Nanobody variants against a Carnobacterium DUF1433 protein

The target is a DUF1433 domain-containing protein from Carnobacterium: MNKDQEKKEQQKQLLEAQNEIAIYVVQNYKDVTQIDFDTPLYSKKTGSWSIDLEINQNPDDWLSIKFILEKNKTRIISTRYNQGDFSLKKELDSSNSLDKITVNYGGV

Our starting nanobody, numbered sequentially along its chain, is: QLQLVESGGGLVQAGGSLRLSCTASGRPYLMGWFRQGPGKEREFVAVINFRYDSKYYVDSVKGRFTISRDNAKNTLYLQMNSLKSEDTAVYYCAAKQNINSDDLYWGKGTRVTVSS

A model of the two together, with the target as the first chain:
Amino acid sequence: MNKDQEKKEQQKQLLEAQNEIAIYVVQNYKDVTQIDFDTPLYSKKTGSWSIDLEINQNPDDWLSIKFILEKNKTRIISTRYNQGDFSLKKELDSSNSLDKITVNYGGV
Amino acid sequence: QLQLVESGGGLVQAGGSLRLSCTASGRPYLMGWFRQGPGKEREFVAVINFRYDSKYYVDSVKGRFTISRDNAKNTLYLQMNSLKSEDTAVYYCAAKQNINSDDLYWGKGTRVTVSS
Repeated sequence: MNKDQEKKEQQKQLLEAQNEIAIYVVQNYKDVTQIDFDTPLYSKKTGSWSIDLEINQNPDDWLSIKFILEKNKTRIISTRYNQGDFSLKKELDSSNSLDKITVNYGGV
Repeated sequence: QLQLVESGGGLVQAGGSLRLSCTASGRPYLMGWFRQGPGKEREFVAVINFRYDSKYYVDSVKGRFTISRDNAKNTLYLQMNSLKSEDTAVYYCAAKQNINSDDLYWGKGTRVTVSS
């Protein structure tokens, strides 16, 4: 696999990772209607990716998610959030999907 | 609109230090410094994430410049040590207010002149 094919495959993995993270968000937080992602960033120090997102166009409702790209899946390893001003209630509901929300993906 | 006001520029001898400040009219997501030297394109210098304090620098300033912030004052700082003549430039503060903004907001710039 040449470098151009590796880059395109990674871009596809990063778009899928954002989708998997969006599913994680709607299943763990109540009243999610929109998710906006920034560009994923790679850390050479930790060998992992991070991505910042905002929920419902509220700058105070931000998350920063650290993840690892694995073959055919995304493994979320930590979540950082706005502890002082985060407005959404954490509520697990694994039946929630992306069907009724807007997701704006970050560039890859 | 996010308004940015820089200060702290001036004339300094090579090897000296200056501290730049930039105050934002509202809470930013990212803030950073760019500079434009005589006859050069504007270039990135440093950026800090105001949410969790992560920082990134262009290689030419690593170890000499330190970016920092004061969230209570919506203020960005650049501590510039071991200044060189090639650091002579107009330094611009730039900010991104939220993830979904396409626009960077810019200050008017503050001039730094490093004499030999």

Every structure and every effect on binding here is a computer prediction, presumably a sensible estimate, and none has been measured.

1. We begin by changing the nanobody's tyrosine 29 to asparagine. In the starting design, our parent, this tyrosine lies against the target's Asp38 and Asp52 and hydrogen-bonds to both. The mutant ranks far worse, so we keep the parent. No reliable bound arrangement emerges. Asparagine can donate hydrogen bonds, but it probably lacks the reach and the broad surface of the ring.

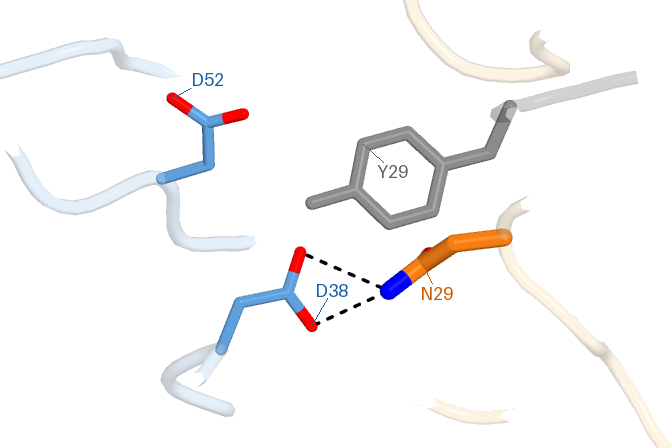
Tyrosine 29 to asparagine beside target Asp38 and Asp52, with the old side chain gray, the new one orange and target residues blue. Each close-up shows one of several predicted models, with close polar atoms joined by dashes; the text follows the consensus of the predictions, so the two can differ.

2. Next we take the binder's asparagine 100 to glutamine, lengthening a side chain that rests on Asp36 in a target strand. This mutant scores below the parent and is set aside. Gln100 still rests on the same aspartate, so the contacts do not explain the loss.

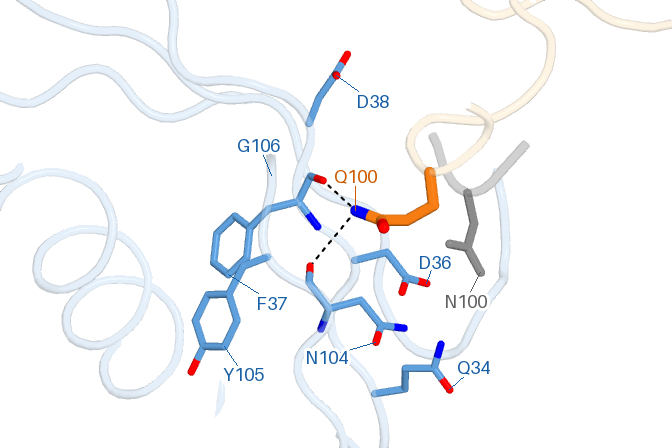
Asparagine 100 to glutamine, with target residues including Gln34, Asp36, Phe37 and Asp38.

3. One position back, we change isoleucine 99 to alanine. The isoleucine nestles among the target's Asp36, Phe37, Asp38, Asp52, Leu53 and Glu54, and its backbone hydrogen-bonds to Glu54. The modelled interface deteriorates sharply, and the nanobody can no longer be placed with confidence. A lone methyl group presumably leaves most of that surface uncovered.

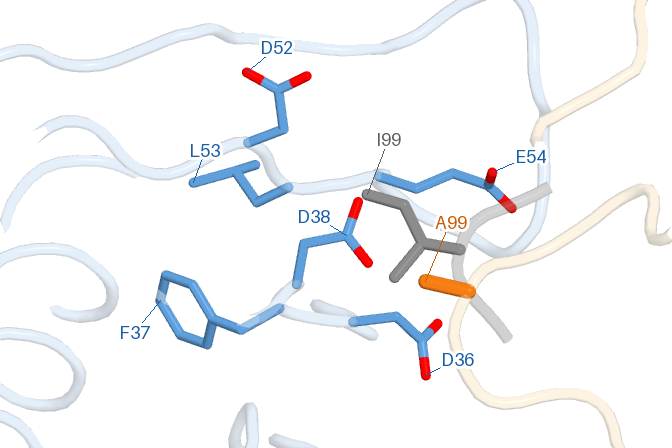
Isoleucine 99 to alanine, amid target Asp36 to Asp38 and Asp52 to Glu54.

4. Now consider isoleucine 99 to threonine, against the same two stretches of target. This mutant is predicted to bind far worse than the parent, and its placement is uncertain. Threonine branches as isoleucine does but is shorter and polar, which suggests that branching alone cannot replace the hydrocarbon bulk.

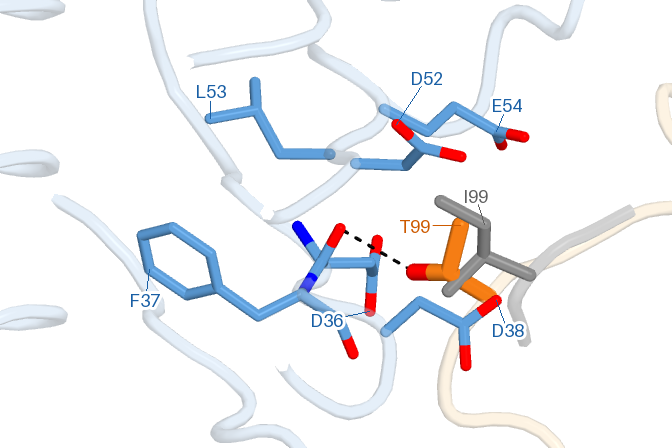
Isoleucine 99 to threonine, amid target Asp36 to Asp38 and Asp52 to Glu54.

5. The binder's Lys96 forms a salt bridge with Asp38, in a target loop, and we mutate lysine 96 to isoleucine. The mutation is predicted to diminish binding greatly. There is no trustworthy complex to inspect, but a hydrocarbon cannot pair with a carboxylate, so the missing bridge is the likely cause.

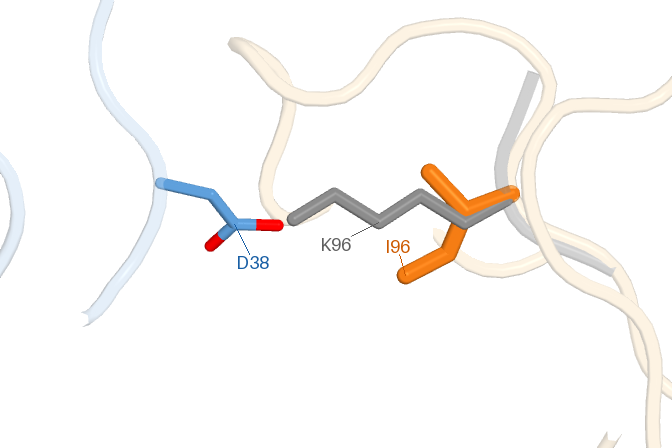
Lysine 96 to isoleucine near target Asp38, with the mutant laid onto the parent's pose.

6. We return to the binder residue that leans on target Asp36 and change asparagine 100 to glutamate. The result scores far below the parent, with no dependable binding geometry. Repulsion is a plausible reason, since we have brought a negative charge up to an already acidic patch.

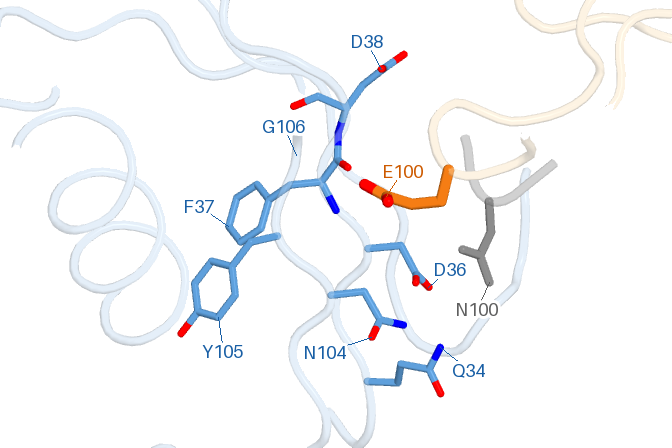
Asparagine 100 to glutamate, overlaid on the parent's pose, with target residues including Gln34, Asp36 and Asp38.

7. Here the mutation is arginine 51 to lysine. The binder's arginine lies against the target's Glu54 and Trp62, makes a salt bridge with that glutamate, and hydrogen-bonds to the backbone of target Pro59. The mutant ranks far worse and settles into no convincing pose. Lysine keeps the charge, so the site seems also to need arginine's flat guanidinium group, which can pack and donate hydrogen bonds in several directions.

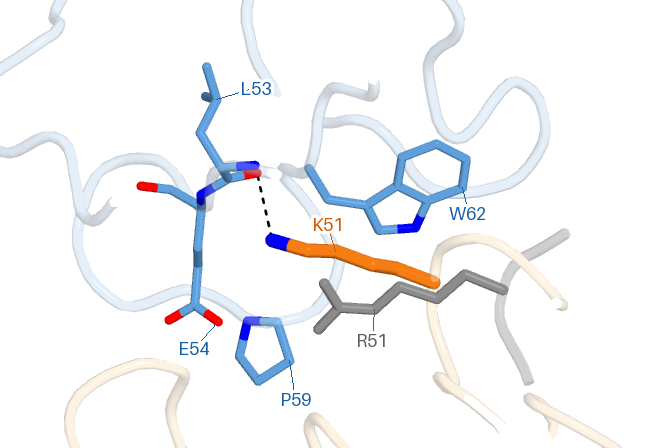
Arginine 51 to lysine, with target Leu53, Glu54, Pro59 and Trp62.

8. At the salt bridge to target Asp38, we try lysine 96 to asparagine. Predicted binding is much worse, and the docking is too uncertain to read. With a neutral polar residue faring poorly, as the hydrophobic one does, the likely requirement is a positive charge on a long side chain.

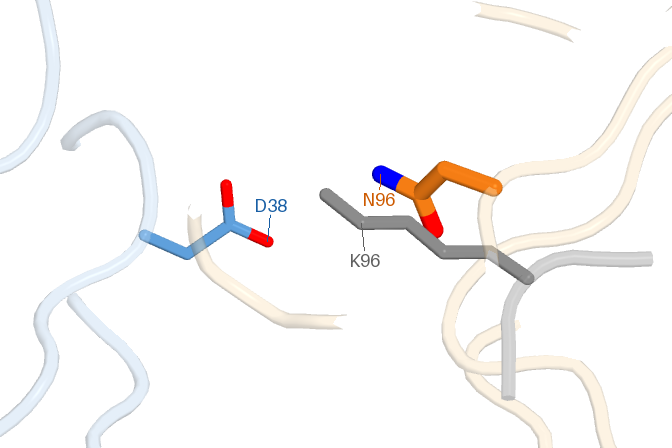
Lysine 96 to asparagine, beside target Asp38.

9. We now change arginine 51 to alanine, at the binder position that engages the target's Glu54, Pro59 and Trp62. The modelled interface deteriorates severely, so the starting design is still our parent. No clear binding mode is found, as we might expect when both the charge and the packing surface are removed.

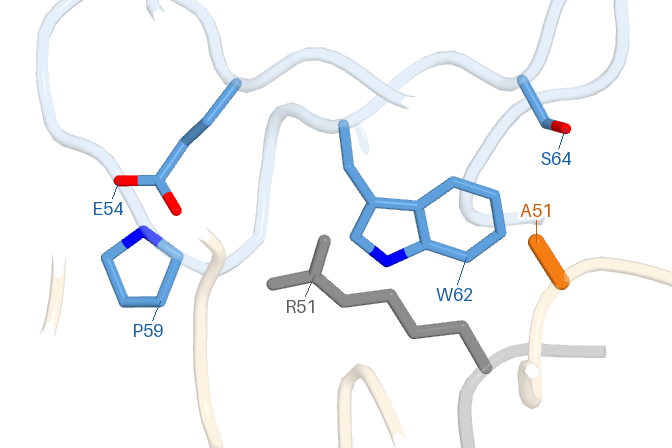
Arginine 51 to alanine, with target Glu54, Pro59, Trp62 and Ser64.

10. The binder's Asp102 has no consistent contact with the target, and we mutate aspartate 102 to glycine. This mutant scores above the parent and takes its place. The glycine makes no lasting contact either, and the binder's Asn100 loses its packing against target Asp36, so the contacts do not account for the gain. Shedding a negative charge may help against an acidic surface, or glycine may let the loop relax.

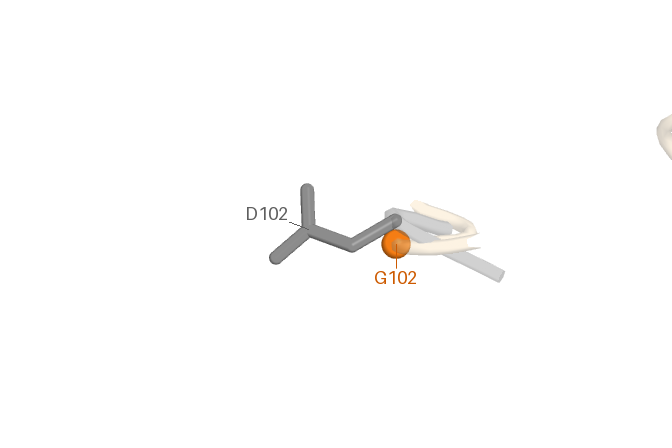
Aspartate 102 to glycine, with no target residue close enough to be drawn.

11. With Gly102 in place, we change tyrosine 29 to phenylalanine. In this parent the tyrosine hydrogen-bonds to the target's Asp38 and Asp52 and lies against the latter. The mutant is predicted to bind far worse and cannot be positioned reliably. Only the hydroxyl has gone, which points to its hydrogen bonds as a major part of what the tyrosine offers.

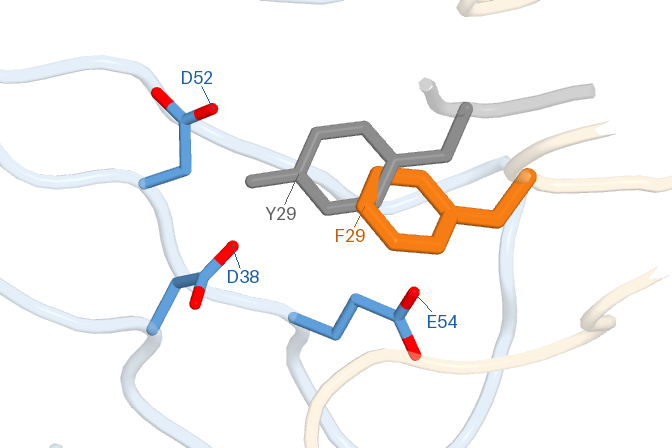
Tyrosine 29 to phenylalanine, with target Asp38, Asp52 and Glu54.

12. Arginine 51 to lysine comes up again, now on the Gly102 parent, where the arginine still meets the target's Glu54, Pro59 and Trp62. It scores far below that parent, again without a credible complex. Seeing this in both backgrounds strengthens the inference that charge alone is insufficient here.

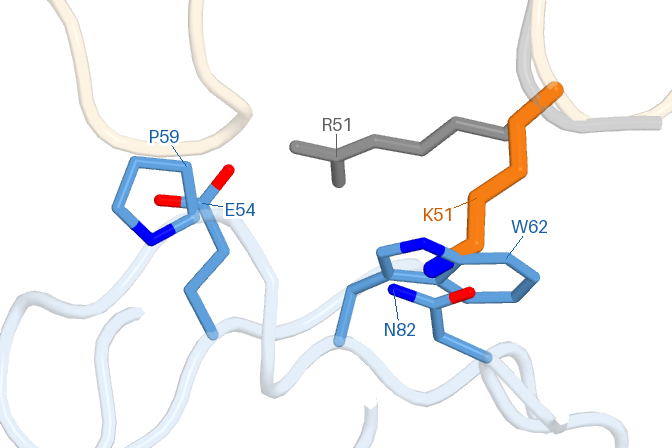
Arginine 51 to lysine, overlaid on the parent's pose, with target Glu54, Pro59, Trp62 and Asn82.

13. We move to tyrosine 56 to arginine, at a binder position with no persistent target contact. The modelled interface improves, and the new parent carries Arg56 along with Gly102. The arginine lies against the target's Leu41 and hydrogen-bonds to the backbone of its Tyr42, while the binder's Asn100 regains its contact with target Asp36. A long, flexible donor apparently gains a foothold on a strand that the tyrosine leaves unused.

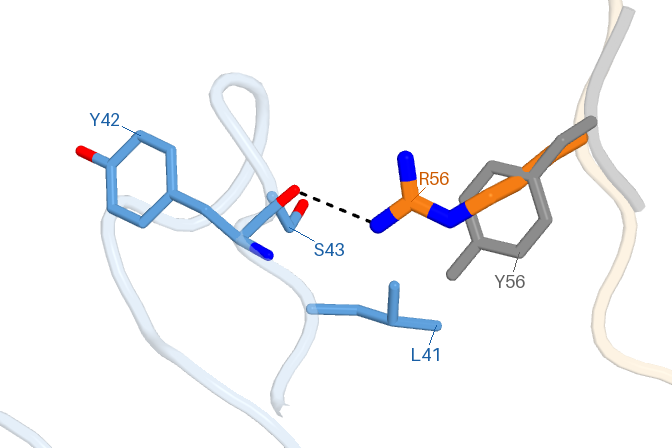
Tyrosine 56 to arginine, beside target Leu41, Tyr42 and Ser43.

14. Next is isoleucine 99 to arginine, where the binder's isoleucine touches the target's acidic Asp36, Asp38, Asp52 and Glu54 as well as Phe37 and Leu53. The mutation is predicted to diminish binding sharply, and it leaves the pose unresolved. Despite the nearby acids, arginine may be too long and polar to fit. Taken with alanine and threonine, this suggests a snug site for a medium-sized hydrophobic group.

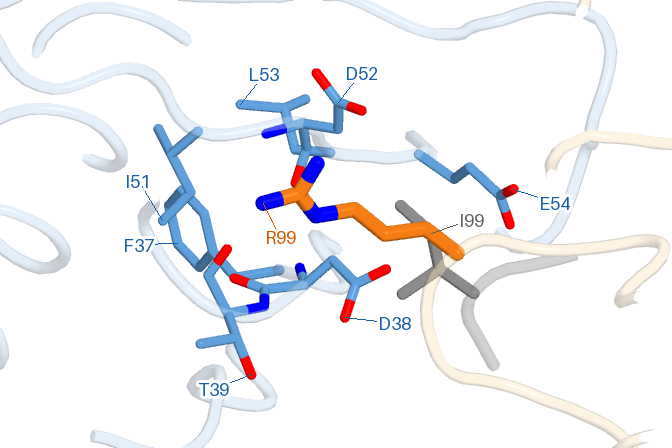
Isoleucine 99 to arginine, overlaid on the parent's pose, with target residues including Phe37, Asp38, Asp52, Leu53 and Glu54.

15. We change tyrosine 29 to lysine, where the binder's hydroxyl bonds to the target's Asp38 and Asp52. This ranks far worse than the parent, and no well-defined complex results. Lysine could in principle pair with either aspartate, but a flexible amine probably cannot stand in for a hydroxyl held in place by a rigid ring.

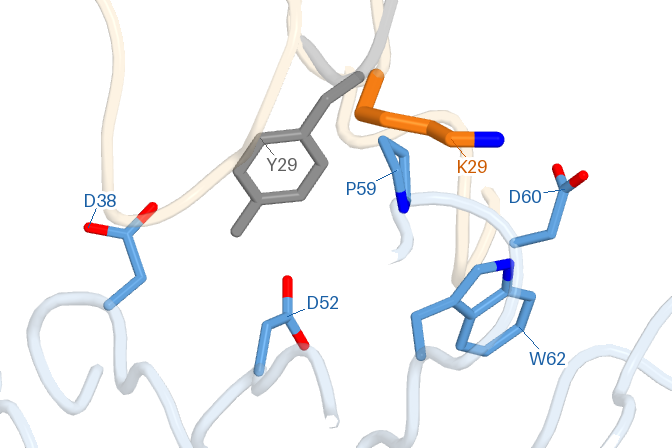
Tyrosine 29 to lysine, overlaid on the parent's pose, with target residues including Asp38, Asp52 and Trp62.

16. Now we mutate the binder's tyrosine 52 to threonine. This tyrosine packs against the target's Asp52, Trp62, Ser64 and Arg80, and hydrogen-bonds to the aspartate and the serine. The mutation is predicted to boost binding, so Thr52 joins Arg56 and Gly102 in the parent. Its only contact is a backbone hydrogen bond to target Arg80, and the binder's Ile99 no longer touches target Phe37. The contacts alone hardly explain the gain, though a smaller side chain may let the backbone settle more comfortably.

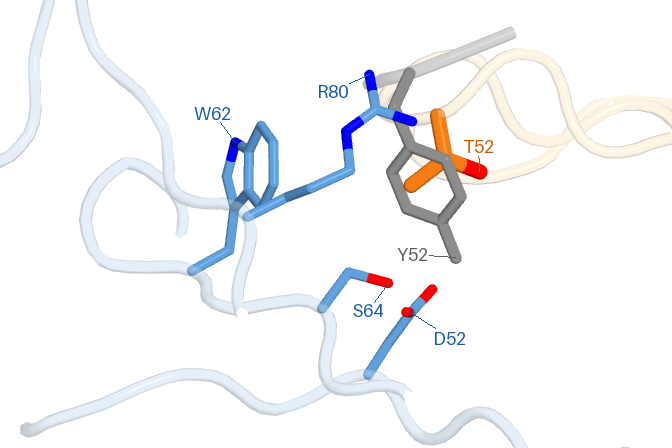
Binder tyrosine 52 to threonine, with target Asp52, Trp62, Ser64 and Arg80.

17. On this parent we try tyrosine 29 to arginine, with the tyrosine both touching and hydrogen-bonding to target Asp38 and Asp52. The modelled interface deteriorates greatly. The nanobody shifts, and Arg29 lies against the target's Glu54 and Pro59, forming a salt bridge with the glutamate and a hydrogen bond to the backbone of target Gln57. The binder's Thr52 picks up target Asp52, but its Arg51 loses Glu54 and trades its hydrogen bond to Pro59 for simple packing. The new arginine seems to compete for Arg51's partners.

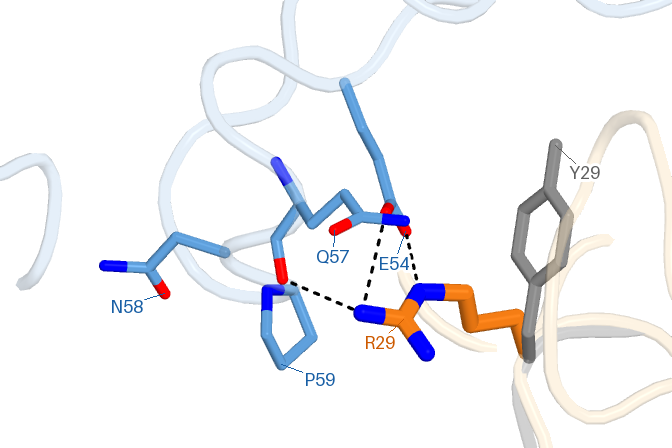
Tyrosine 29 to arginine, with the parent laid onto the mutant's pose, near target Glu54, Gln57, Asn58 and Pro59.

18. We change asparagine 100 to arginine. In the current parent, the asparagine touches the target's Asp36 and Gln57, and its backbone hydrogen-bonds to target Glu54. The mutant ranks about level with the parent, which we keep. Arg100 rests on Gln57 and hydrogen-bonds to it but gives up the other contacts, so gains and losses may roughly cancel.

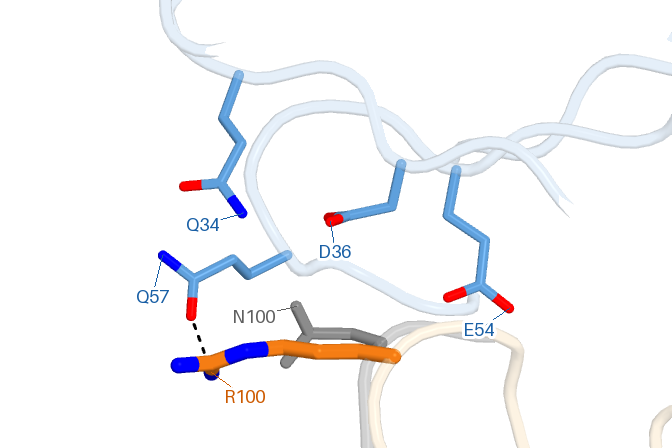
Asparagine 100 to arginine, with target Gln34, Asp36, Glu54 and Gln57.

19. We revisit tyrosine 29 to asparagine, now alongside Thr52, Arg56 and Gly102, with the tyrosine still engaging target Asp38 and Asp52. The mutant scores far below the parent. The nanobody moves, and Asn29 only grazes target Pro59. The binder's Thr52 gains contacts with target Asp52 and Trp62, but its Lys96 loses the salt bridge, its Arg56 the hydrogen bond to target Tyr42, and its Asn98 the packing on target Pro59. Tyr29 thus appears to help position the whole nanobody.

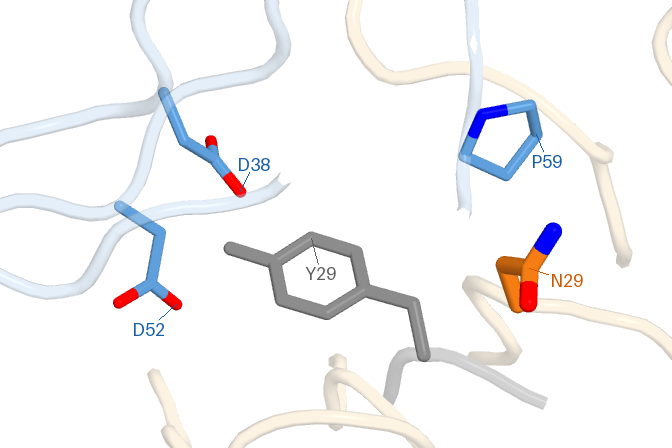
Tyrosine 29 to asparagine, with target Asp38, Asp52 and Pro59.

The best design overall is mutant 16, which combines aspartate 102 to glycine, tyrosine 56 to arginine and tyrosine 52 to threonine. It ranks far better than the start, and its interface is predicted with confidence. Its sequence is: QLQLVESGGGLVQAGGSLRLSCTASGRPYLMGWFRQGPGKEREFVAVINFRTDSKRYVDSVKGRFTISRDNAKNTLYLQMNSLKSEDTAVYYCAAKQNINSGDLYWGKGTRVTVSS

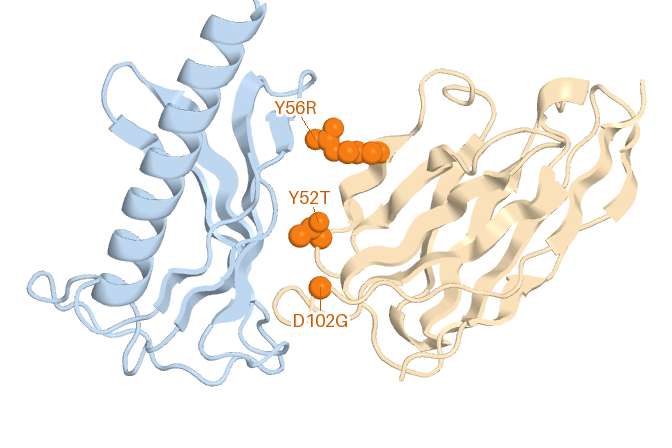
The whole final complex, with the target pale blue, the binder pale orange and the side chains that differ from the start as orange spheres.

So what does this target want? On its largely acidic patch of strands and loops, the predictions favor a closely fitted core at binder positions 29, 51, 96 and 99. Position 29 needs tyrosine, hydroxyl included, for target Asp38 and Asp52. Position 51 needs arginine for target Glu54, Trp62 and the Pro59 backbone. Position 96 does best with a positive lysine facing target Asp38, and position 99 with a hydrophobic isoleucine that sits across the strands.

Around that core, the predictions favor arginine at 56, reaching target Leu41 and Tyr42, the smaller threonine over tyrosine at 52, and glycine over aspartate at 102. Position 100 accepts asparagine or arginine, while glutamine ranks worse and glutamate far worse. In the final model, the binder's Arg27 also forms salt bridges with target Asp60 and Asp85, its Asn49 hydrogen-bonds to target Asp52, and its Asn98 touches target Pro59, though no mutant tests their worth.

The predictions argue against shrinking the core side chains, against acidic residues at 100 and 102, and against seemingly mild swaps such as phenylalanine at 29 or lysine at 51. They also argue against adding positive charge at 29 or 99 simply because the target is acidic: shape and hydrogen-bond geometry appear to come first.